# Side-chain preferences of a nanobody against a GYD domain-containing protein

The starting design was a 120-residue nanobody modelled against a largely helical face of a GYD domain-containing protein from Gammaproteobacteria. All structures and binding effects described here were computed, and none should be taken as an experimental result.

Target sequence: MAQFMVTATYTDSAFAGMANNPHNREEAIGKILSALNMSLESLHMTLGGKLFMVISGTAEAGGALMIVAGASGSVTDISVDEVFSAADQMDWMQSAAAVMGAYKPANA

Starting nanobody: QVQLQESGGGLVQAGGSLRLSCAASGRTDDIFLYAWFRQTPGKEREFVAAIILINDATLYADSVKGRLTISRGNAKNTVSLQMNVLKPDDTAVYYCAALELDDAEAYLYWGQGTQVTVSS

Here is the predicted structure of the unmutated complex.
Amino acid sequence: MAQFMVTATYTDSAFAGMANNPHNREEAIGKILSALNMSLESLHMTLGGKLFMVISGTAEAGGALMIVAGASGSVTDISVDEVFSAADQMDWMQSAAAVMGAYKPANA
Amino acid sequence: QVQLQESGGGLVQAGGSLRLSCAASGRTDDIFLYAWFRQTPGKEREFVAAIILINDATLYADSVKGRLTISRGNAKNTVSLQMNVLKPDDTAVYYCAALELDDAEAYLYWGQGTQVTVSS
Repeated sequence: MAQFMVTATYTDSAFAGMANNPHNREEAIGKILSALNMSLESLHMTLGGKLFMVISGTAEAGGALMIVAGASGSVTDISVDEVFSAADQMDWMQSAAAVMGAYKPANA
Repeated sequence: QVQLQESGGGLVQAGGSLRLSCAASGRTDDIFLYAWFRQTPGKEREFVAAIILINDATLYADSVKGRLTISRGNAKNTVSLQMNVLKPDDTAVYYCAALELDDAEAYLYWGQGTQVTVSS
């Protein structure tokens, strides 16, 4: 299972729909994710109407989510990017440090 | 406003096959995908397979890959689940689900379920 950061921008029509029919966005998005065998880790929106969420699933399901989101007409500027934990970053830093330590000029 | 009806469940010996069918009726024009889930008593509903109607892409749970196949049925607004090499662990109530997308809303509809029992 991999983690993905999904970013998108709500359209004006989506905002009008939310104002006219307030509802739980986490619950609504959860139905889509459940149908794709994905889980929601976090969901946030900025004051500017940008959506940010972290989800877990397969790359295939992430691709399907991108198609579903694009077809919905409720968002634009959709991106789905695999993301990595702080523990992953620690592993990368340790690997880089090892390489950089071995990469010493042989100035004699 | 979408009604789903499963059929094709029953009792089968281990190693056998079953074909489940799900027929959708009502307002079906905005259905984006069909899925199959299953549930054993005392456990949460488990994802089995999904098919996305825009491009026929399919998704499977790891526990069923290579044995179960989701496809569009022969009739309009139907989906099938071909179940081969069945194991006792496949014993469950199988539910058809449909995801409708309408004006930024997602609606997930469920069928009544069909029992599949695999005897050892």

Residues are numbered sequentially along each chain, without an antibody numbering scheme, and belong to the nanobody unless assigned to the target.

In CDR1, Phe32 rested on target Ile67, Val68 and Ala71, and Leu33 on target Ala35 and Leu36. CDR2 lay along the helix bearing target Glu60 to Ile67, while framework Phe47 touched target Asn37. CDR3 covered the stretch from target His23 to Ala35. Each round mutated the best design so far, termed the incumbent, and was compared with it.

## 1. Positions 59, 99 and 106

Glycine in place of Leu59, isoleucine in place of Leu99 and glutamate in place of Ala106 gave a large predicted loss. Leu59 had covered target Leu36, Glu60 and Ala61; Leu99, target Ile32 and Ala35; and Ala106, target Lys31 and Ile32. The variant could not be placed reliably, but removing a side chain and putting charge beside nonpolar surface were both plausible costs.

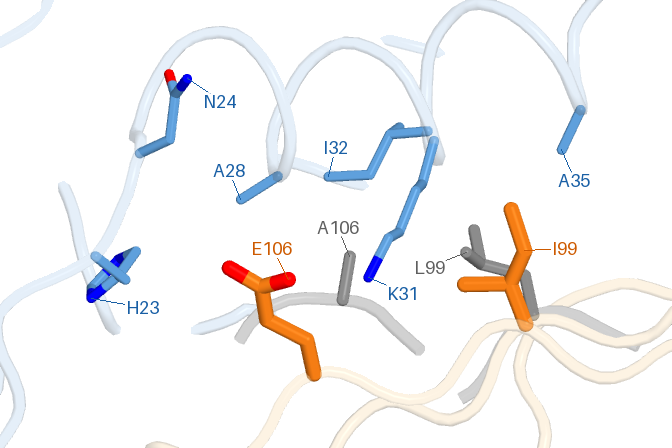
Glutamate at 106 and isoleucine at 99, overlaid on the earlier pose near target Lys31, Ile32 and Ala35, with old side chains gray, new ones orange and target residues blue. In every panel, a dashed line is a polar contact in that particular model; some don't hold up in repeat predictions, and the text doesn't count them.

## 2. Positions 32, 99 and 108

Tyrosine in place of Phe32, proline in place of Leu99 and tryptophan in place of Leu108 were expected to reduce affinity greatly. No dependable pose emerged. Tyrosine added a hydroxyl at a nonpolar patch, proline constrained the CDR3 backbone, and tryptophan enlarged a residue that had only grazed target Lys31 and Ala35.

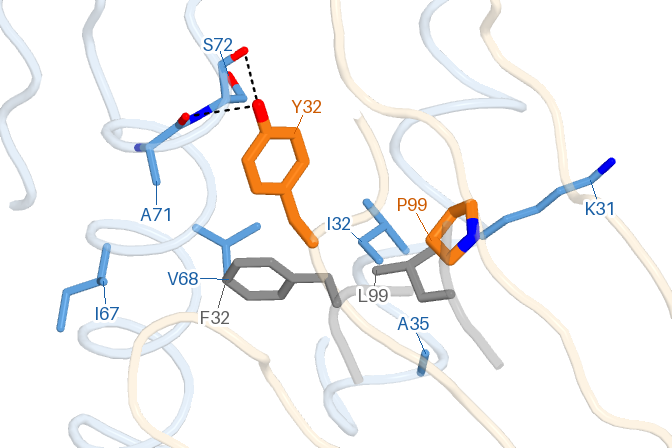
Tyrosine at 32 and proline at 99, with target Ile32, Ala35, Ile67 and Val68.

## 3. Positions 33, 59 and 103

With proline in place of Leu33, phenylalanine in place of Leu59 and leucine in place of Asp103, predicted affinity decreased sharply. Both original leucines had touched target Leu36, whereas Asp103 had only brushed target Ser74. Disturbed packing around that target leucine was a possible cause, although the binding mode was uncertain.

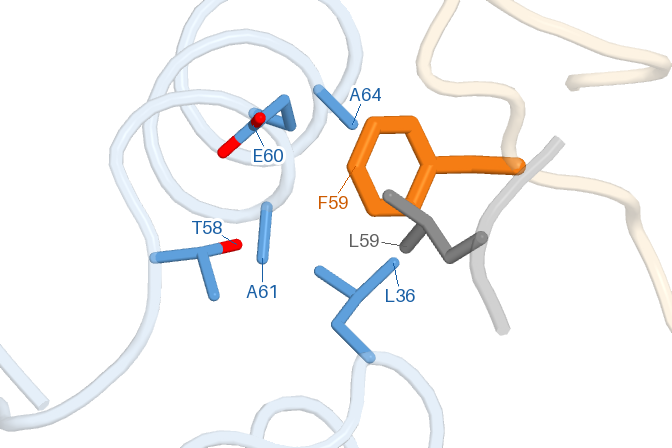
Phenylalanine at 59, with target Leu36, Glu60 and Ala61.

## 4. Positions 32, 101 and 107

Alanine in place of Phe32, isoleucine in place of Leu101 and aspartate in place of Tyr107 produced a large predicted gain, and this variant became the incumbent.

Tyr107 had lacked a steady partner, but the negatively charged Asp107 formed a salt bridge with target Lys31. Ile101 kept the contact with target Ile32 and added target Ser72. Ala32 gave up the ring's packing and only skimmed target Val68. Elsewhere, Ile52 reached target Val68, Ala104 met target Ala14, and Ala106 met target Ala28. Removing the ring may have let the loops settle differently, but the round could not apportion credit.

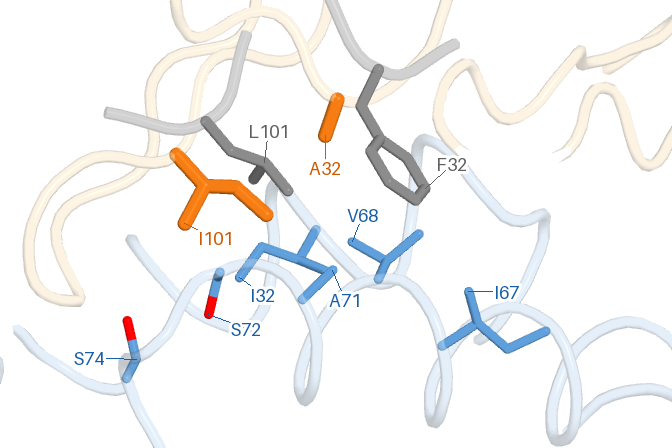
Isoleucine at 101 and alanine at 32, with target Ile32, Val68 and Ser72.

## 5. Positions 59, 104 and 108

Phenylalanine in place of Leu59, serine in place of Ala104 and aspartate in place of Leu108 were predicted to destabilize the complex severely. Ala104 had sat against target Ala14, its backbone hydrogen-bonded to target Arg25 and Ser74, and Leu108 had leaned on target Lys31. Without a trustworthy pose, the added polarity could not be separated from the added bulk at 59.

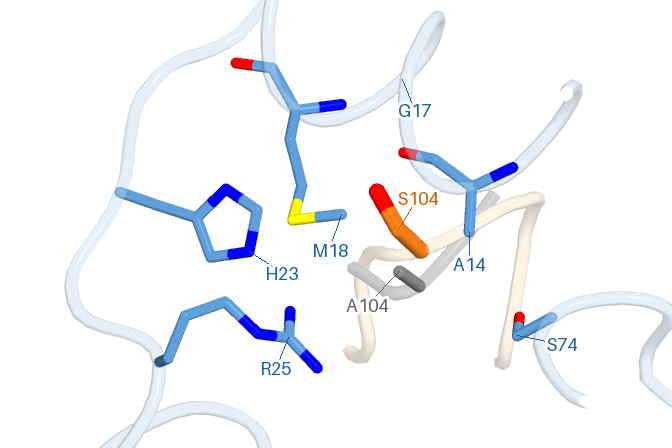
Serine at 104, overlaid on the earlier pose near target Ala14, Arg25 and Ser74.

## 6. Positions 54 and 105

Valine in place of Ile54 and phenylalanine in place of Glu105 were expected to enhance affinity, and both were carried forward. Ile54 had made only glancing contact with target Ile67 and Ala71, whereas the shorter valine settled against the latter. Position 105 traded a hydrogen bond to target Asn21 for packing on target His23, a suitable partner for an aromatic ring. Either change may have outweighed the loss of a backbone hydrogen bond between Ala106 and target Lys31.

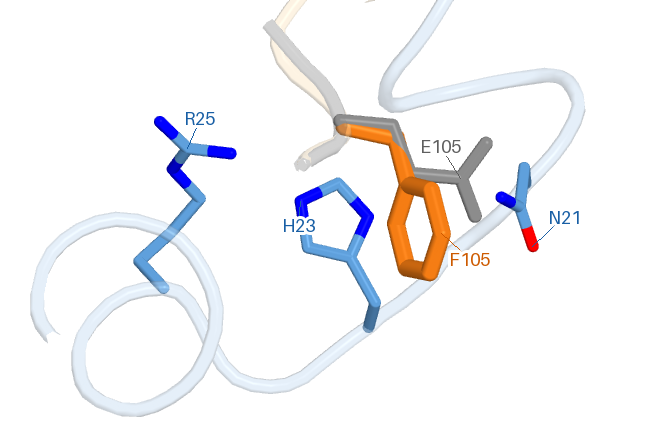
Phenylalanine at 105, with target Asn21, His23 and Arg25.

## 7. Position 99

Glutamine in place of Leu99 was enough to cause a large predicted loss. The leucine had lain against target Ile32 and Ala35, and the variant had no well-defined pose. Those side chains offer an amide no hydrogen-bonding partner, which suggested a need for hydrocarbon here.

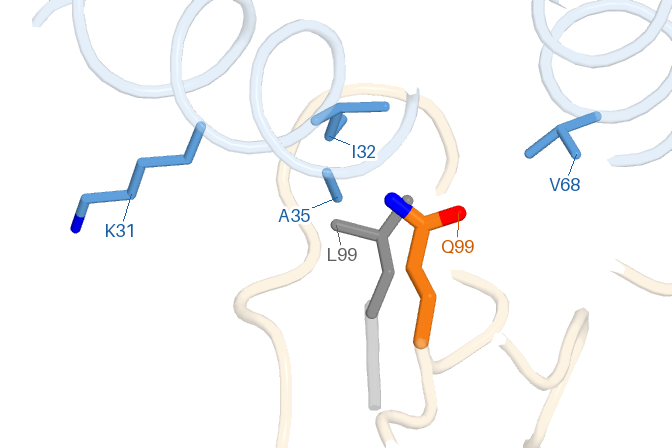
Glutamine at 99, with target Ile32 and Ala35.

## 8. Positions 33, 99 and 104

Predicted affinity decreased steeply with methionine in place of Leu33, histidine in place of Leu99 and serine in place of Ala104. The new contacts could not be established. Histidine again brought polarity to the site facing target Ile32 and Ala35, though the other mutations may have contributed.

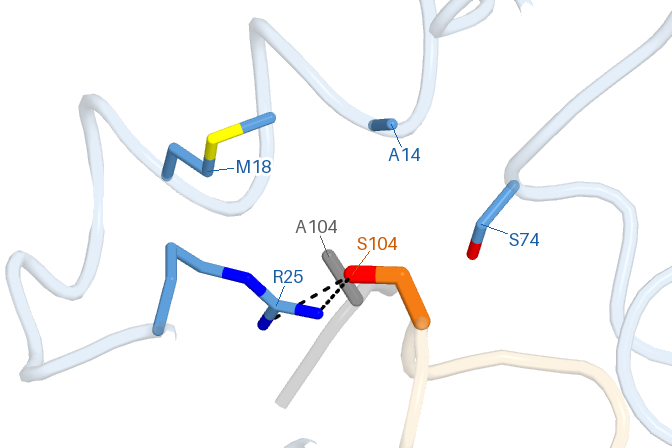
Serine at 104, with target Ala14, Met18, Arg25 and Ser74.

## 9. Positions 52, 59 and 99

Aspartate in place of Ile52, tryptophan in place of Leu59 and asparagine in place of Leu99 led to a large predicted loss. The orientation was unresolved. Ile52 had packed against target Ala64 and Val68, unpromising neighbours for a carboxylate, and the other mutations added bulk or polarity where leucines had fitted.

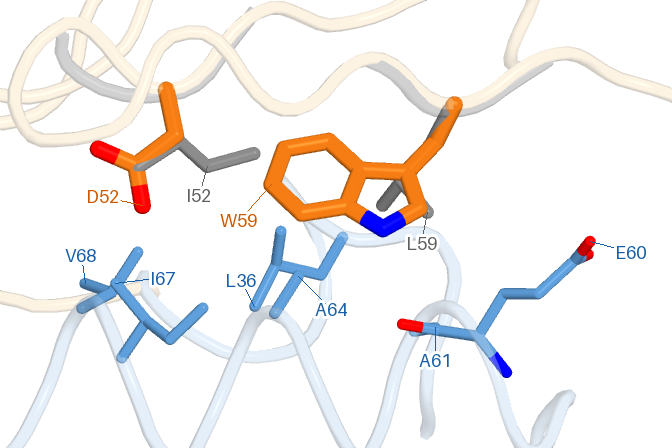
Tryptophan at 59 and aspartate at 52, overlaid on the earlier pose near target Leu36, Ala64 and Val68.

## 10. Position 101

Leucine in place of Ile101, a reversion, was expected to reduce affinity. Contact with target Ile32 survived, but that with target Ser72 disappeared, and a new backbone hydrogen bond from Asp103 to target Ser74 did not compensate. Because the two residues are isomers, shape probably mattered, with isoleucine's branch near the backbone fitting better.

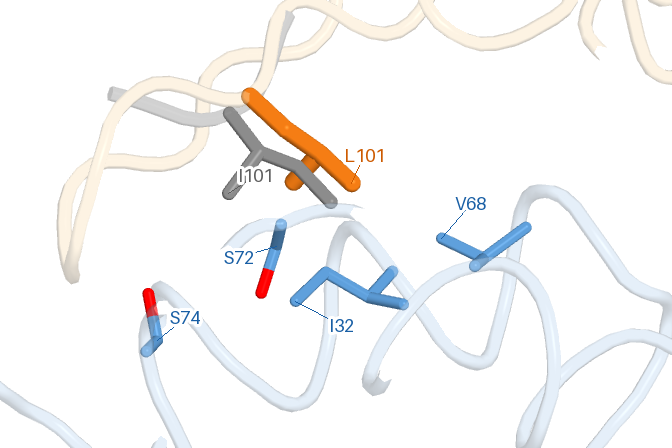
Leucine at 101, with target Ile32 and Ser72.

## 11. Positions 99 and 105

Proline in place of Leu99 and valine in place of Phe105 were predicted to destabilize the complex strongly. No credible pose was obtained. Both mutations shrank side chains that had packed on the target, at its Ile32 and Ala35 and at its His23 respectively.

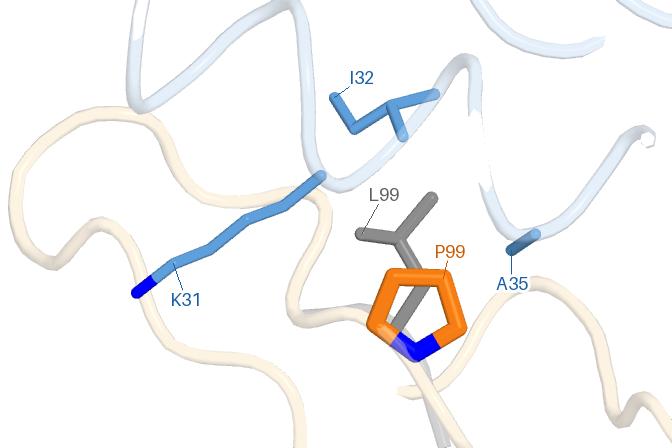
Proline at 99, with target Lys31, Ile32 and Ala35.

## 12. Positions 33 and 104

Methionine in place of Leu33 and leucine in place of Ala104 brought a large predicted loss. Met33 kept the same partners. Leu104 spread across target Tyr10, Ala14, Gly17, Met18, His23, Arg25 and Ser74, but lost its backbone hydrogen bond to the serine.

Phe105 gained contact with target Asn21, and Ala106 regained its hydrogen bond to target Lys31. However, Val54, Ile101 and Ala106 parted from target Ala71, Ser72 and Ala28 respectively. The larger side chain may have wedged the surfaces apart, so that extra local contact came at the expense of overall fit.

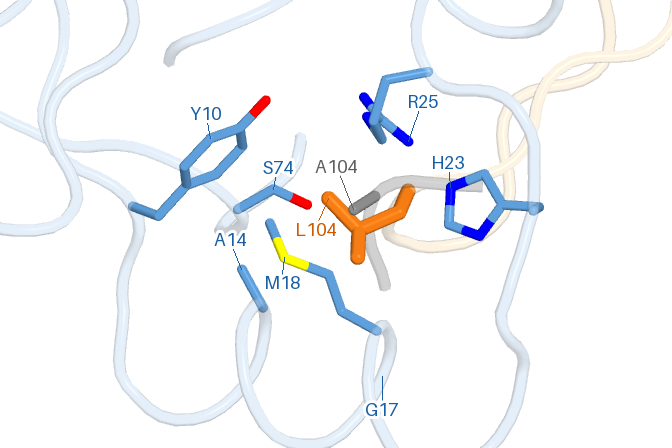
Leucine at 104, with target Tyr10, Ala14, Met18 and Arg25.

## 13. Positions 32, 99 and 108

Leucine in place of Ala32, tyrosine in place of Leu99 and lysine in place of Leu108 were expected to reduce affinity drastically. The placement was unreliable. Tyrosine may have crowded target Ile32 and Ala35, and lysine may have been repelled by target Lys31.

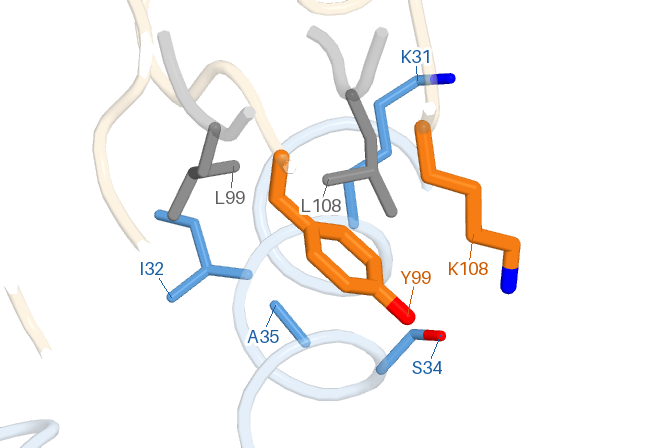
Tyrosine at 99 and lysine at 108, with target Lys31, Ile32 and Ala35.

## 14. Positions 54, 99 and 105

With isoleucine in place of Val54, alanine in place of Leu99 and proline in place of Phe105, the predicted loss was large. No pose was convincing. The variant undid the shortening at 54, removed most of the side chain facing target Ile32, and discarded the ring against target His23.

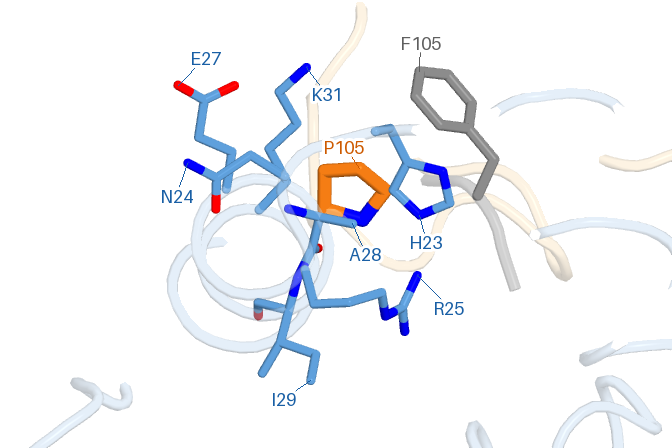
Proline at 105, overlaid on the earlier pose near target His23, Arg25 and Ala28.

## 15. Position 102

Lysine in place of Asp102 was predicted to stabilize the complex, and it entered the incumbent. Neither side chain touched the target consistently, so contacts did not explain the result. Reversing a charge in this acidic CDR3 may have altered loop conformation or longer-range electrostatics.

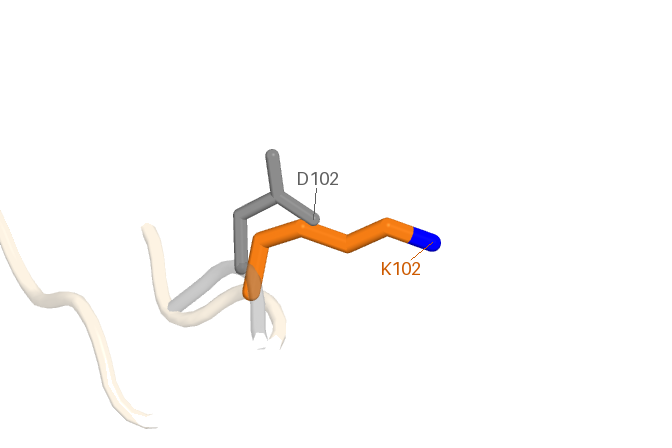
Lysine at 102, with no target residue near enough to be drawn.

## 16. Positions 52 and 103

Phenylalanine in place of Ile52 and glutamate in place of Asp103 sharply decreased predicted affinity. Ile52 had rested on target Val68, while Asp103 had lightly touched target Ser13, Ala14, Gly17, Met18 and Ser74. Both replacements were larger, so crowding was conceivable, but no reliable pose was available to support this.

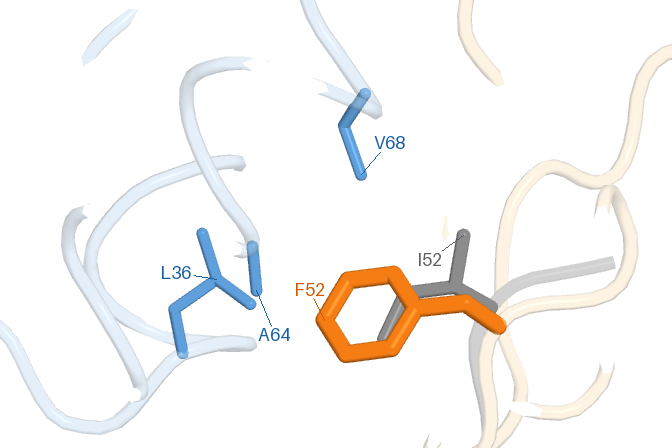
Phenylalanine at 52, with target Leu36, Ala64 and Val68.

## 17. Positions 103 and 108

Proline in place of Asp103 and valine in place of Leu108 resulted in a large predicted loss. Pro103 packed against target Ser13 and Gly73, and Val108 stayed on target Lys31. Asn55 engaged target Ile67, while Ala104 gained contact with target Gly17 and a backbone hydrogen bond to target His23. Phe105, however, left that histidine, suggesting that proline had reshaped the loop unfavorably.

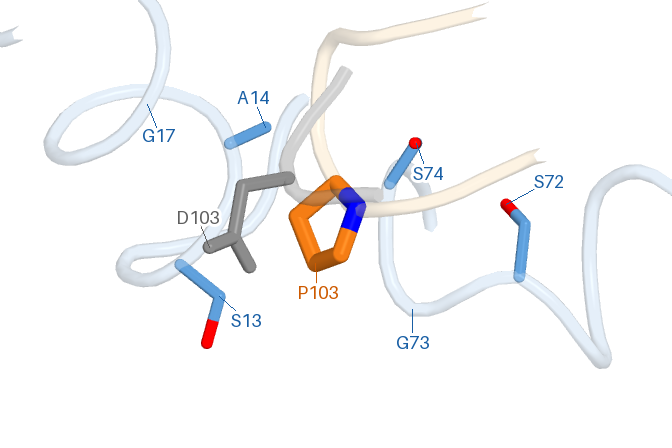
Proline at 103, with target Ser13, Gly73 and Ser74.

## 18. Positions 33, 55 and 103

Predicted affinity decreased with methionine in place of Leu33, threonine in place of Asn55 and glutamate in place of Asp103. Met33 retained target Ala35 and Leu36, Thr55 firmed up a marginal contact with target Ile67, and Glu103 rested on target Gly17. These contacts offered no clear explanation.

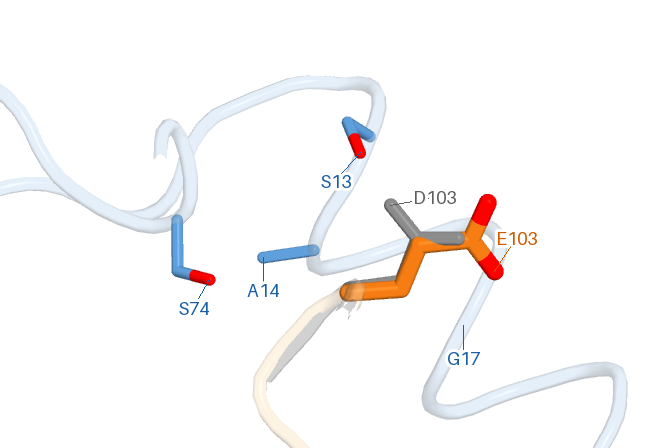
Glutamate at 103, with target Ser13, Ala14, Gly17 and Ser74.

## The final design and the target's preferences

The best design was the incumbent from round 15, carrying Ala32, Val54, Ile101, Lys102, Phe105 and Asp107. It showed a large predicted gain over the start and a confidently modelled interface.

Final nanobody: QVQLQESGGGLVQAGGSLRLSCAASGRTDDIALYAWFRQTPGKEREFVAAIILVNDATLYADSVKGRLTISRGNAKNTVSLQMNVLKPDDTAVYYCAALEIKDAFADLYWGQGTQVTVSS

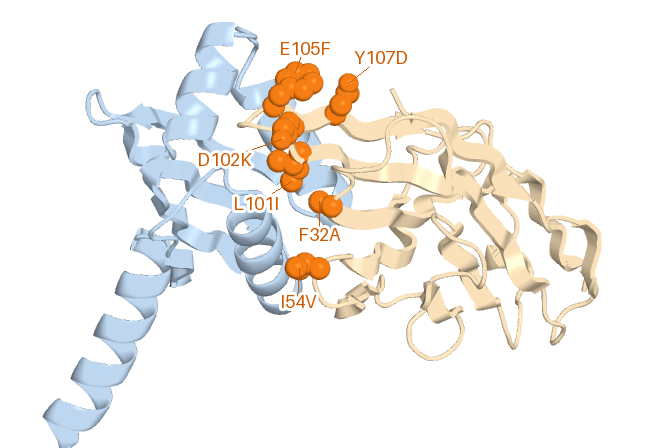
The final complex, with the target pale blue, the nanobody pale orange and side chains differing from the start as orange spheres.

The predictions favored an aliphatic core: Leu99 and Ile101 on target Ile32, Leu33 and Leu59 on target Leu36, Ile52 on target Val68, and Val54 on target Ala71. Around it, they favored small residues at 32, 104 and 106, an aromatic ring at 105 against target His23, and Asp107 paired with target Lys31, with Leu108 alongside. Lysine was preferred to aspartate at 102 despite making no steady contact. Only the preferences at 99, 101 and 102 rested on single mutations; the rest were inferred from combinations.

The predictions argued against replacing Leu99, since every variant that did so fared much worse. More tentatively, they disfavored aromatic bulk at 52 and 59, polar groups against the nonpolar core, enlargement of Ala104, replacement of Asp103, and proline in the contacting loops.